# Lab notebook: a three-helix minibinder against a ricin B lectin domain-containing protein

The target is a ricin B lectin domain-containing protein from the fungus *Rhizoctonia solani*; the chain used here may be one domain of it. Domains of this family are best known for binding carbohydrates. Everything below, structures and outcomes alike, is computed, and no assay stands behind any of it.

Target sequence: MPIDEGQYYIQSFDNDQKFVGTGPLPPVHPLPPAPLRTITDSLKDVFELKPLGGDNYILTHKIHHIDIGYDQNHNVSLLPLGDSTVVWAINRGNGEGRFRIKLTDSDKYWTATDDDSYAPIELHGSNGSSAQEWKFEISRQ

Starting binder sequence: MLEKLTPKELNELFFFMSMYAAKMYVKNKISFEEALEIMMAAWIIIKQQYQGMTEKELVKGLEEDKEALKEILLIAIEDVKKNQ

The two are predicted to dock like this:
């Protein structure tokens, strides 16, 4: 089990100033579907990691209590009205503390879009780059 | 004229307008109040299209909505400043 159960911030390894989060969301209920993005420290979100055995996890957005999935455009997303829970595989990357996050049964990895536009995190095939690597920082909040 | 947007598109509109407003404020292109009005414009579309609110219902909750959006704008401003 590469990462213990707990609450974490998720940081882009490709850009250590960037974290995973939704950014501003409209204050409505139910929440509309929202992609996860690479954003800075001030907008970062907390994620709950629940191990299922092996390298498999359920990831849940702590504040909204919504499991992390993906949309039809292959964006990693909060899907409040989603039909099923997505299981993520978290594997070691190319060094200590570096991890890759993928769908369990496909070549679909969380990929940072390294630009200043706050682009959504996309699912791409393995490309060996640090844009597909992430760090997990323990959150005490 | 705006076409009816899907819930995902409404979320993207709100995100884009929030970050755009924050950027323009940080660049000294608009005042804080002008930035808030940009966010309010996106918010009104969401209230109408996602929650089905009438104009009368919108006016009734306007001040509370404005305060909630102010908090979001302040956080977005901090993010834009750090991303410089």
């Amino acid at each position: 089990m590469p990462i213990d159960e707990g609450q974490y911030y998720i940081q882009s390894f490709d850009n250590d100033q960037k974290f995973v989060g939704t950014g501003p969301l409209p204050p409505v209920h139910p929440l509309p579907p929202a992609p996860l993005r690479t954003i800075t420290d001030s907008l970062k979100d907390v994620f709950e990691l629940k191990p299922l055995g092996g390298d498999n996890y359920i990831l849940t957005h702590k504040i909204h209590h919504i499991d992390i999935g993906y949309d039809q455009n292959h964006n990693v997303s909060l899907l409040p009205l989603g039909d099923s829970t997505v299981v993520w595989a978290i594997n070691r990357g190319n060094g200590e503390g570096r991890f890759r996050i993928k769908l369990t049964d496909s070549d679909k990895y969380w990929t940072a879009t390294d630009d200043d536009s706050y682009a959504p995190i996309e699912l791409h095939g393995s490309n060996g780059s640090s844009a597909q690597e992430w760090k997990f920082e323990i959150s005490r909040q | 004229m705006l076409e009816k947007l899907t819930p995902k598109e409404l979320n993207e509109l709100f995100f884009f307008m929030s970050m755009y407003a924050a950027k323009m404020y940080v660049k000294n292109k608009i005042s804080f109040e002008e930035a808030l009005e940009i966010m309010m414009a996106a918010w009104i579309i969401i209230k109408q299209q996602y929650q089905g609110m009438t104009e009368k219902e919108l006016v009734k909750g306007l001040e509370e909505d404005k305060e909630a959006l102010k908090e979001i704008l302040l956080i977005a401003i901090e993010d834009v400043k750090k991303n410089q």

The site is dominated by a proline-rich loop of the target, running from G23 to P35. Beside it lie a short polar stretch (T40, D41, S42), the nonpolar L43, and the side chains of K18 and Y118. Charged target residues R37 and D71 complete the surface. The binder is an 84-residue minibinder of three helices. Helix 1 crosses the proline loop and reaches R37 and D71, helix 2 covers the loop's middle, and the end of helix 3 meets the polar stretch. Each trial below is compared with the best design so far, which at the outset is the starting binder.

## Trial 1: K82→R

In comparison to the best design so far, the binder carrying K82→R shows no predicted change in affinity for the target. It is not carried forward. K82, on helix 3, forms a salt bridge with the target's D41, and R82 forms the same one. Both side chains are positively charged, which probably explains the tie. A few small contact changes elsewhere leave the prediction level.

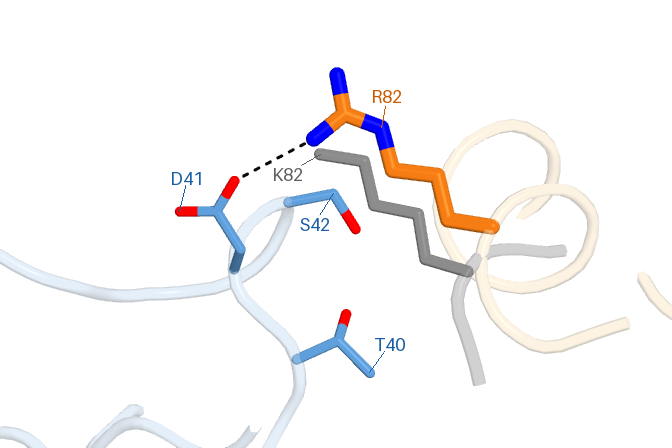
Close-up of K82→R, with the old side chain in gray, the new one in orange and target residues T40, D41 and S42 in blue. Only one of the repeated predictions is pictured each time, with dashes for its possible hydrogen bonds; some don't hold up in repeat predictions, and the text doesn't count them.

## Trial 2: E78→I

The E78→I variant is predicted to engage the target as strongly as the best design so far does, so the best stays as it was. On helix 3, E78 rests against the target's S42 and makes no other contact. I78 hardly reaches that serine. With so little interaction here to begin with, the swap of a charged side chain for a nonpolar one probably has little to disturb.

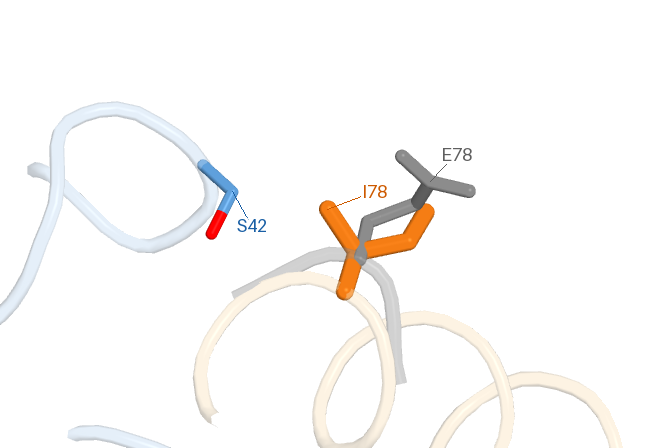
Close-up of E78→I beside target residue S42.

## Trial 3: P7→L

Predicted interface for P7→L against the target: likely worse than that of the best design so far. The substitution is dropped. P7, in helix 1, sits only at the margin of the target's P32 and P33, whereas L7 makes firmer contact with P33. Binder residue A68 also gains contact with P27, while N83 loses its hydrogen bond to K18. That same bond is lost in K82→R without a penalty, so the contacts do not explain this result.

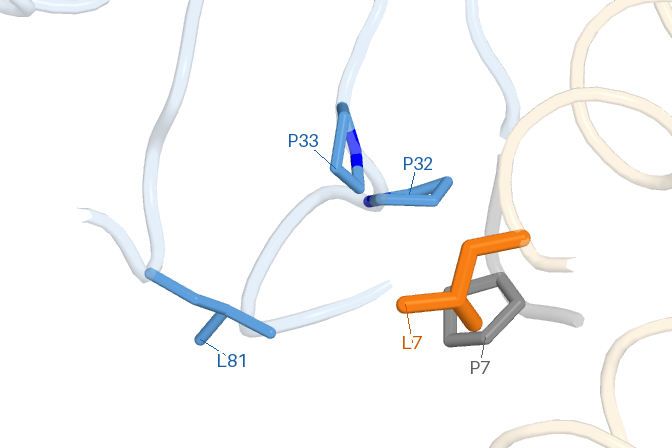
Close-up of P7→L with target residues P32, P33 and L81.

## Trial 4: F14→L + A76→F

The binder is altered by F14→L + A76→F. Its predicted grip on the target is thereby greatly loosened, and neither substitution is kept. F14, on helix 1, lies against P24, L25 and P26 of the target; L14 keeps only P26. On helix 3, the small A76 is marginal to P24, and F76 packs against it. Meanwhile the neighboring F15 loses G23 and P24, and N11 loses A34. A plausible reading is that the new aromatic ring does not make up for the contacts lost on helix 1, but the pair cannot be separated.

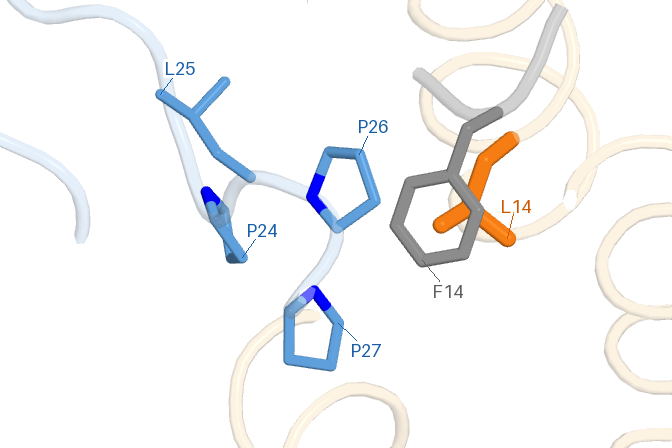
Close-up of F14→L with target residues P24, L25, P26 and P27.

## Trial 5: Y50→F

In comparison to the best design so far, the binder carrying Y50→F shows a predicted loss of affinity for the target. The tyrosine stays. From helix 2, Y50 packs against V28, P30 and P32 and hydrogen-bonds to the backbone of P30. F50 keeps an aromatic ring, now against L31 and P32, but has no hydroxyl. The lost hydrogen bond is the likely cost.

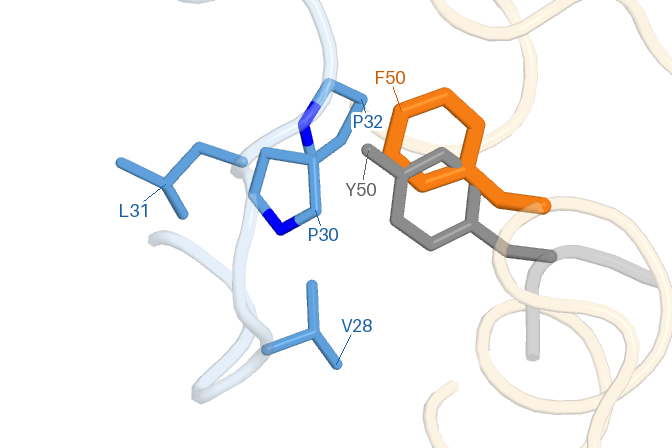
Close-up of Y50→F with target residues V28, P30, L31 and P32.

## Trial 6: I75→K

The I75→K variant is predicted to engage the target more strongly than the best design so far does. It becomes the new best, and K75 is carried forward. On helix 3, I75 packs against the target's L43, while K75 comes only marginally near S42 and L43. The gain therefore does not come from added contact. One inference is that a charged side chain suits this sparsely contacted position better than a nonpolar one.

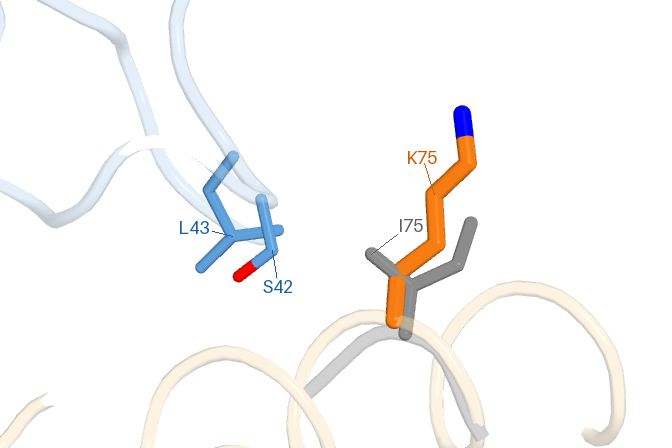
Close-up of I75→K with target residues S42 and L43.

## Trial 7: D79→T

Predicted interface for D79→T against the target: likely worse than that of the best design so far. D79 is retained. This helix 3 aspartate hydrogen-bonds through its side chain to T40, including T40's backbone, and to Y118; its own backbone bonds to S42. T79 keeps the backbone bond, has side-chain bonds to T40 and S42, and adds packing on I39. It loses the bonds to Y118 and to the backbone of T40, which may matter, though much of the contact survives.

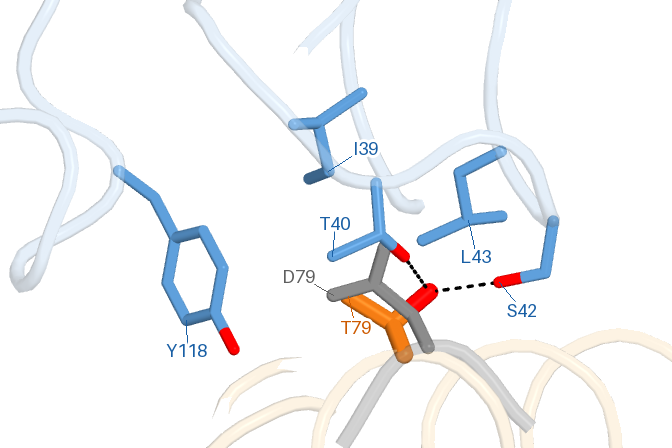
Close-up of D79→T with target residues I39, T40, S42, L43 and Y118.

## Trial 8: K8→R + Q51→R

The binder is altered by K8→R + Q51→R. Its predicted grip on the target is thereby kept as it was, and the pair is not adopted. K8, on helix 1, forms a salt bridge with the target's D71. R8 preserves it and also touches P35. On helix 2, Q51 and R51 both pack against V28. Keeping the positive charge opposite D71 probably accounts for part of the tie.

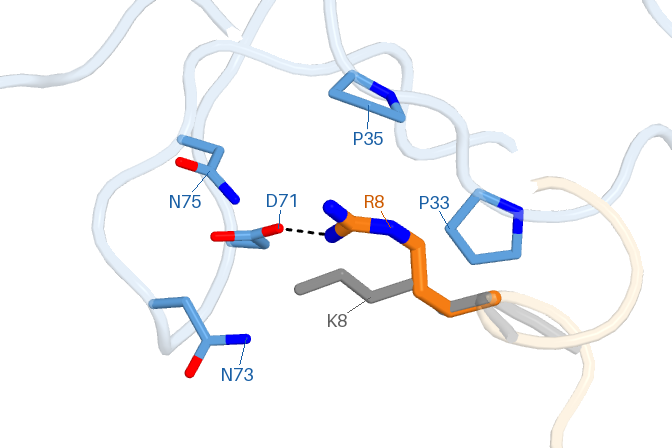
Close-up of K8→R with target residues P33, P35, D71, N73 and N75.

## Trial 9: D79→F

In comparison to the best design so far, the binder carrying D79→F shows a large predicted loss of affinity for the target. D79 remains in place. F79 packs against I39, T40, L43 and Y118, but every hydrogen bond made by D79 is gone, including the one from its backbone to S42. Nearby, N83 also loses its bonds to K18 and Y118. A bulky, nonpolar ring is probably a poor fit among these polar partners.

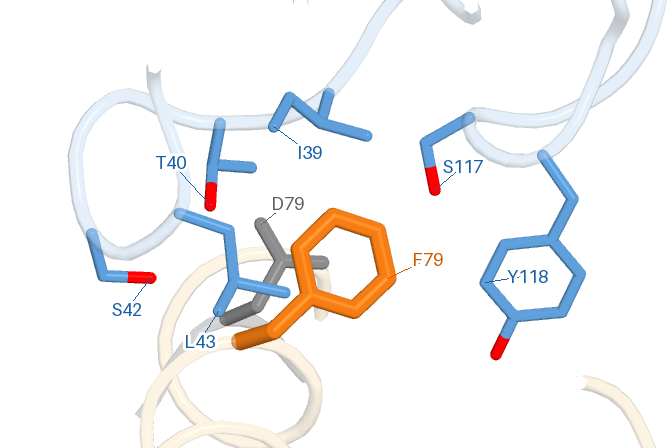
Close-up of D79→F with target residues I39, T40, S42, L43, S117 and Y118.

## Trial 10: N11→S

The N11→S variant is predicted to engage the target more strongly than the best design so far does. S11 joins K75 in the new best. On helix 1, N11 packs against P32 and A34 of the target. S11 gives up A34, keeps P32, and gains a hydrogen bond to the backbone of P33. That new bond, made by a smaller side chain, is a likely source of the gain.

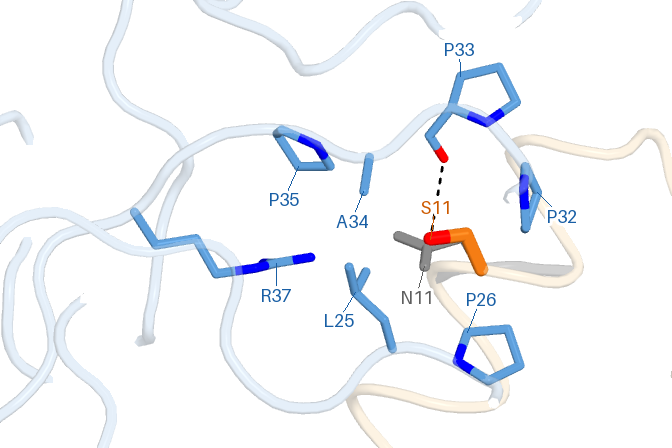
Close-up of N11→S with target residues L25, P26, P32, P33, A34, P35 and R37.

## Trial 11: W43→L + Q51→L

Predicted interface for W43→L + Q51→L against the target: likely better than that of the best design so far. Both leucines are carried forward. On helix 2, W43 spans P26, P27 and V28, while L43 of the binder touches only P27. L51 packs on V28, as Q51 did. Around them, I46 and K47 gain contact with V28, and Y50 gains L31. The smaller side chain at 43 may let its neighbors settle closer, but the trial does not show which leucine helps.

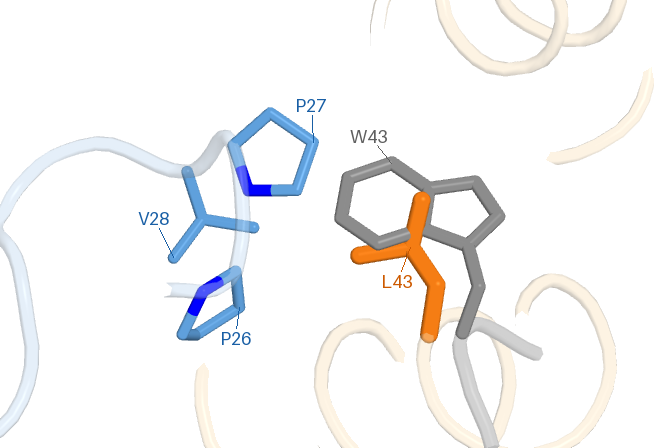
Close-up of W43→L with target residues P26, P27 and V28.

## Trial 12: D79→G

The binder is altered by D79→G. Its predicted grip on the target is thereby kept as it was, and D79 stays. G79 has no side chain to replace the aspartate's hydrogen bonds or its packing on T40 and L43, yet its backbone still bonds to S42. N83 gains contact with T40, and K82 shifts from T40 to S42. The surviving backbone bond may help, but the contacts do not fully explain why this larger loss is tolerated when D79→T is not.

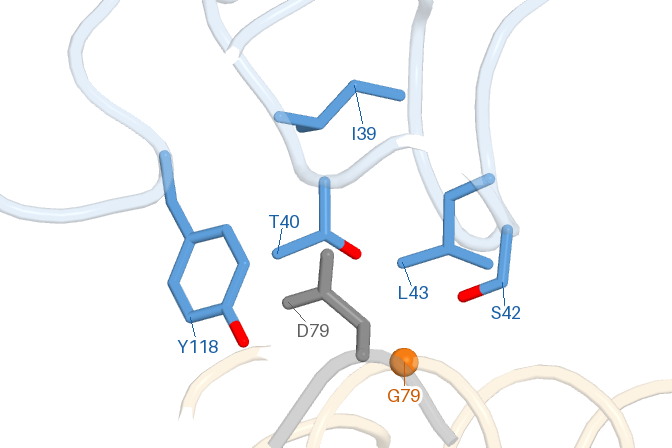
Close-up of D79→G with target residues I39, T40, S42, L43 and Y118.

## Trial 13: L62→M

In comparison to the best design so far, the binder carrying L62→M shows no predicted change in affinity for the target. The leucine is kept. Neither L62 nor M62, on helix 3, has any steady contact with the target. Both are nonpolar, so a neutral result is unsurprising.

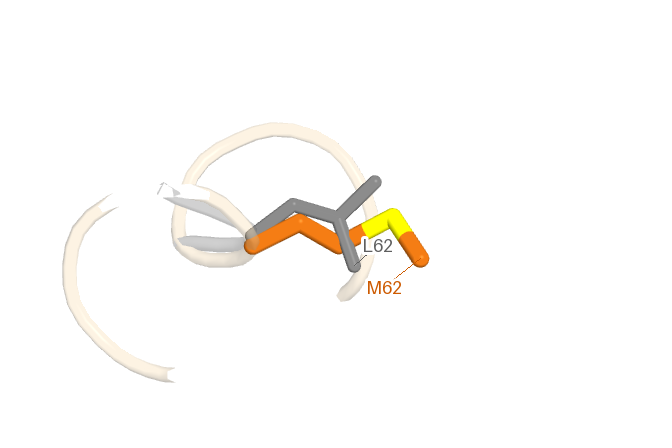
Close-up of L62→M, where no target residue is close enough to be drawn.

## Trial 14: F15→Q

The F15→Q variant is predicted to engage the target less strongly than the best design so far does, and F15 is retained. From helix 1, F15 packs against G23, P24, R37 and Y118 of the target. Q15 holds on to R37 alone, and the neighboring E12 loses its salt bridge with R37. Replacing an aromatic ring with a polar, flexible side chain probably costs the nonpolar contact here.

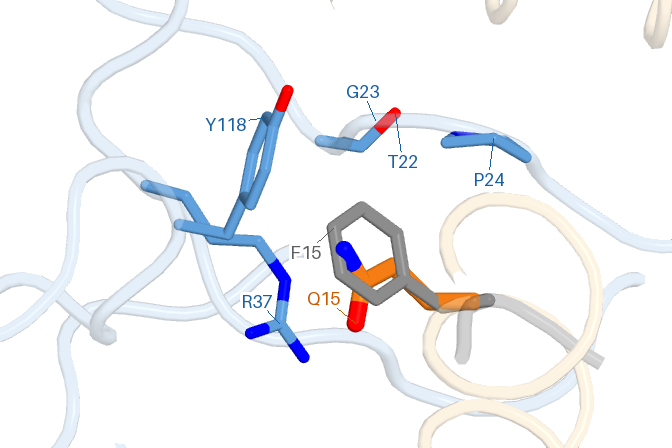
Close-up of F15→Q with target residues T22, G23, P24, R37 and Y118.

## Trial 15: K82→Q

Predicted interface for K82→Q against the target: likely equal to that of the best design so far. K82 stays. The lysine packs on T40 and pairs with D41. Q82 has no charge and loses the salt bridge, but still packs on T40 and hydrogen-bonds to it. That polar contact may offset the loss.

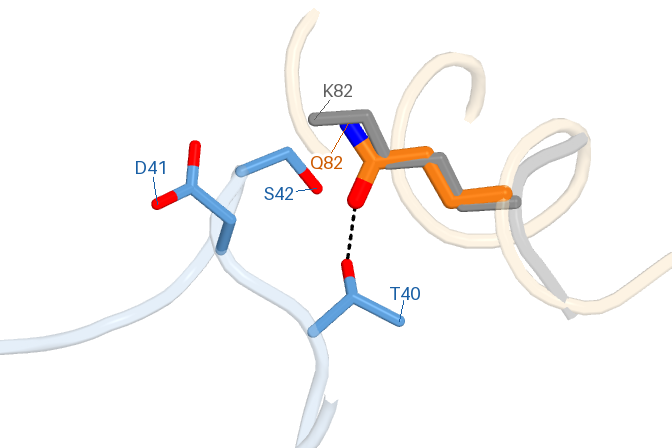
Close-up of K82→Q with target residues T40, D41 and S42.

## Trial 16: K75→E

The binder is altered by K75→E. Its predicted grip on the target is thereby kept as it was, and K75 is not replaced. Both side chains are only marginally close to S42 and L43. Reversing the charge has no visible effect, which suggests that its sign matters little here.

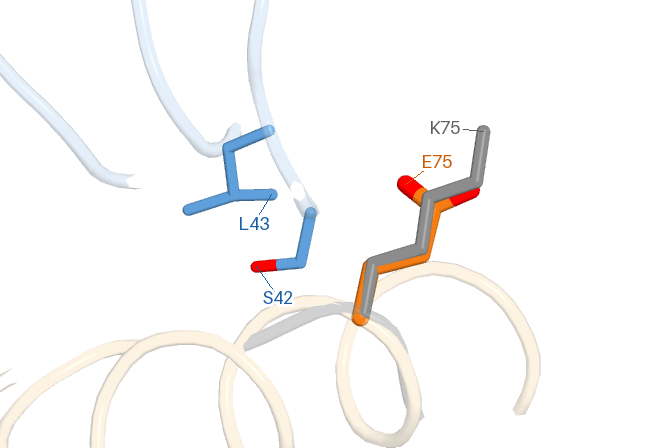
Close-up of K75→E with target residues S42 and L43.

## Trial 17: K82→H

In comparison to the best design so far, the binder carrying K82→H shows no predicted change in affinity for the target. The lysine is kept again. H82 loses the salt bridge with D41, still packs on T40, and hydrogen-bonds to S42. As with Q82, another polar contact may compensate.

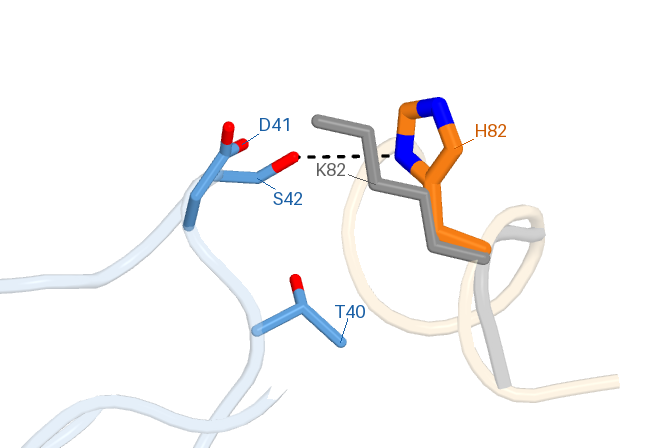
Close-up of K82→H with target residues T40, D41 and S42.

## Trial 18: E12→M + Y50→V

The E12→M + Y50→V variant is predicted to engage the target less strongly than the best design so far does. Neither substitution is adopted. M12 still packs on P35 but cannot form E12's salt bridge with R37. V50 loses all of Y50's steady contact with V28 and P30 to P32, along with its hydrogen bonds to the backbone of P30 and L31. Both losses are plausible causes, and their shares are unknown.

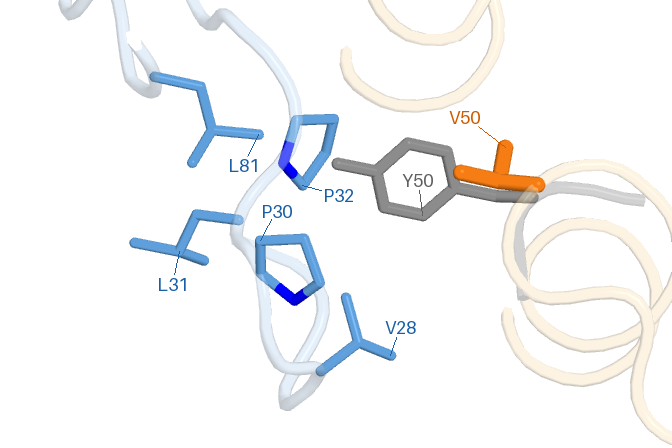
Close-up of Y50→V with target residues V28, P30, L31, P32 and L81.

## Trial 19: Y50→R + D79→E

Predicted interface for Y50→R + D79→E against the target: likely equal to that of the best design so far. The pair is not carried forward. R50 packs on P32 and keeps a hydrogen bond to the backbone of L31, but loses the other contacts of Y50. E79 keeps the negative charge and the hydrogen bonds of D79, adding one to S42. These retained polar contacts may explain the tie, though one substitution could be masking the other.

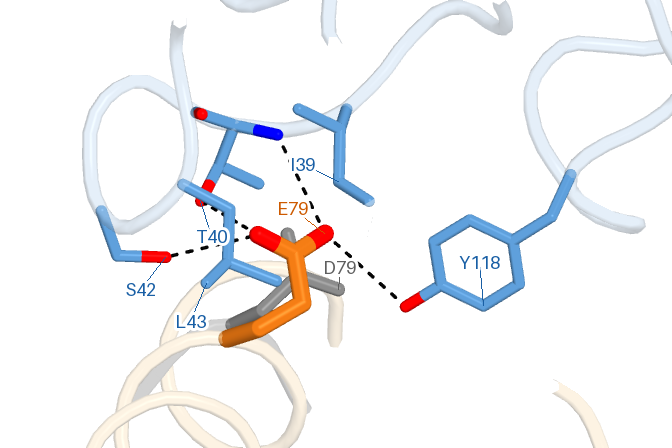
Close-up of D79→E with target residues I39, T40, S42, L43 and Y118.

## The final design

The overall best is the design reached with W43→L + Q51→L, which also carries I75→K and N11→S. It is predicted to bind far better than the starting binder, and its modelled interface is a confident one.

Final binder sequence: MLEKLTPKELSELFFFMSMYAAKMYVKNKISFEEALEIMMAALIIIKQQYLGMTEKELVKGLEEDKEALKEILLKAIEDVKKNQ

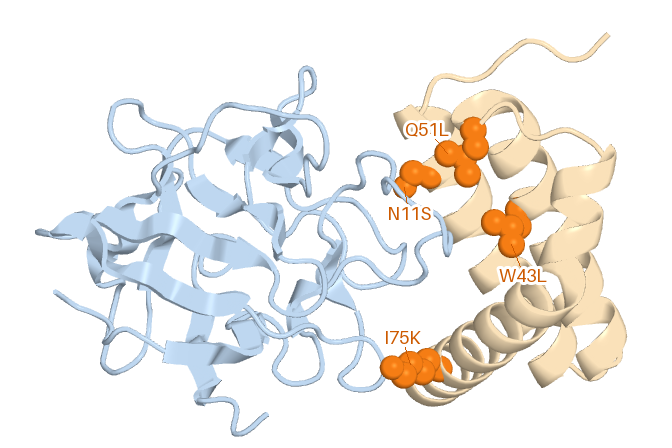
The whole final complex, with the target in pale blue, the binder in pale orange and the side chains that differ from the start as orange spheres.

## What this target wants from a binder

The predictions favor nonpolar side chains against the target's proline loop, with hydrogen bonds to its backbone. On helix 1, position 15 favors an aromatic ring over glutamine. F14 looks valuable too, though its only test came with A76→F. Position 11 favors a small serine that bonds to P33, and P7 is better left alone. On helix 2, Y50 favors its ring and hydroxyl together; arginine is tolerated only in a pair that also changes D79. Leucines at 43 and 51 are favored as a pair.

Toward the charged residues, a positive side chain at position 8 suits D71, with lysine and arginine alike. E12 pairs with R37, but its own worth remains unisolated.

On helix 3, position 82 accepts several polar side chains, so its salt bridge with D41 seems dispensable. Position 75 favors lysine over isoleucine, and glutamate does as well as lysine. Position 79 is the least tidy: phenylalanine is strongly disfavored and threonine disfavored, yet glycine is tolerated. Aspartate is a sound choice there, but its side-chain bonds alone do not predict the outcome.

What to avoid, on these predictions, is a bulky nonpolar group at position 79, the loss of the aromatic ring at 15, and the assumption that more contact always means a better binder.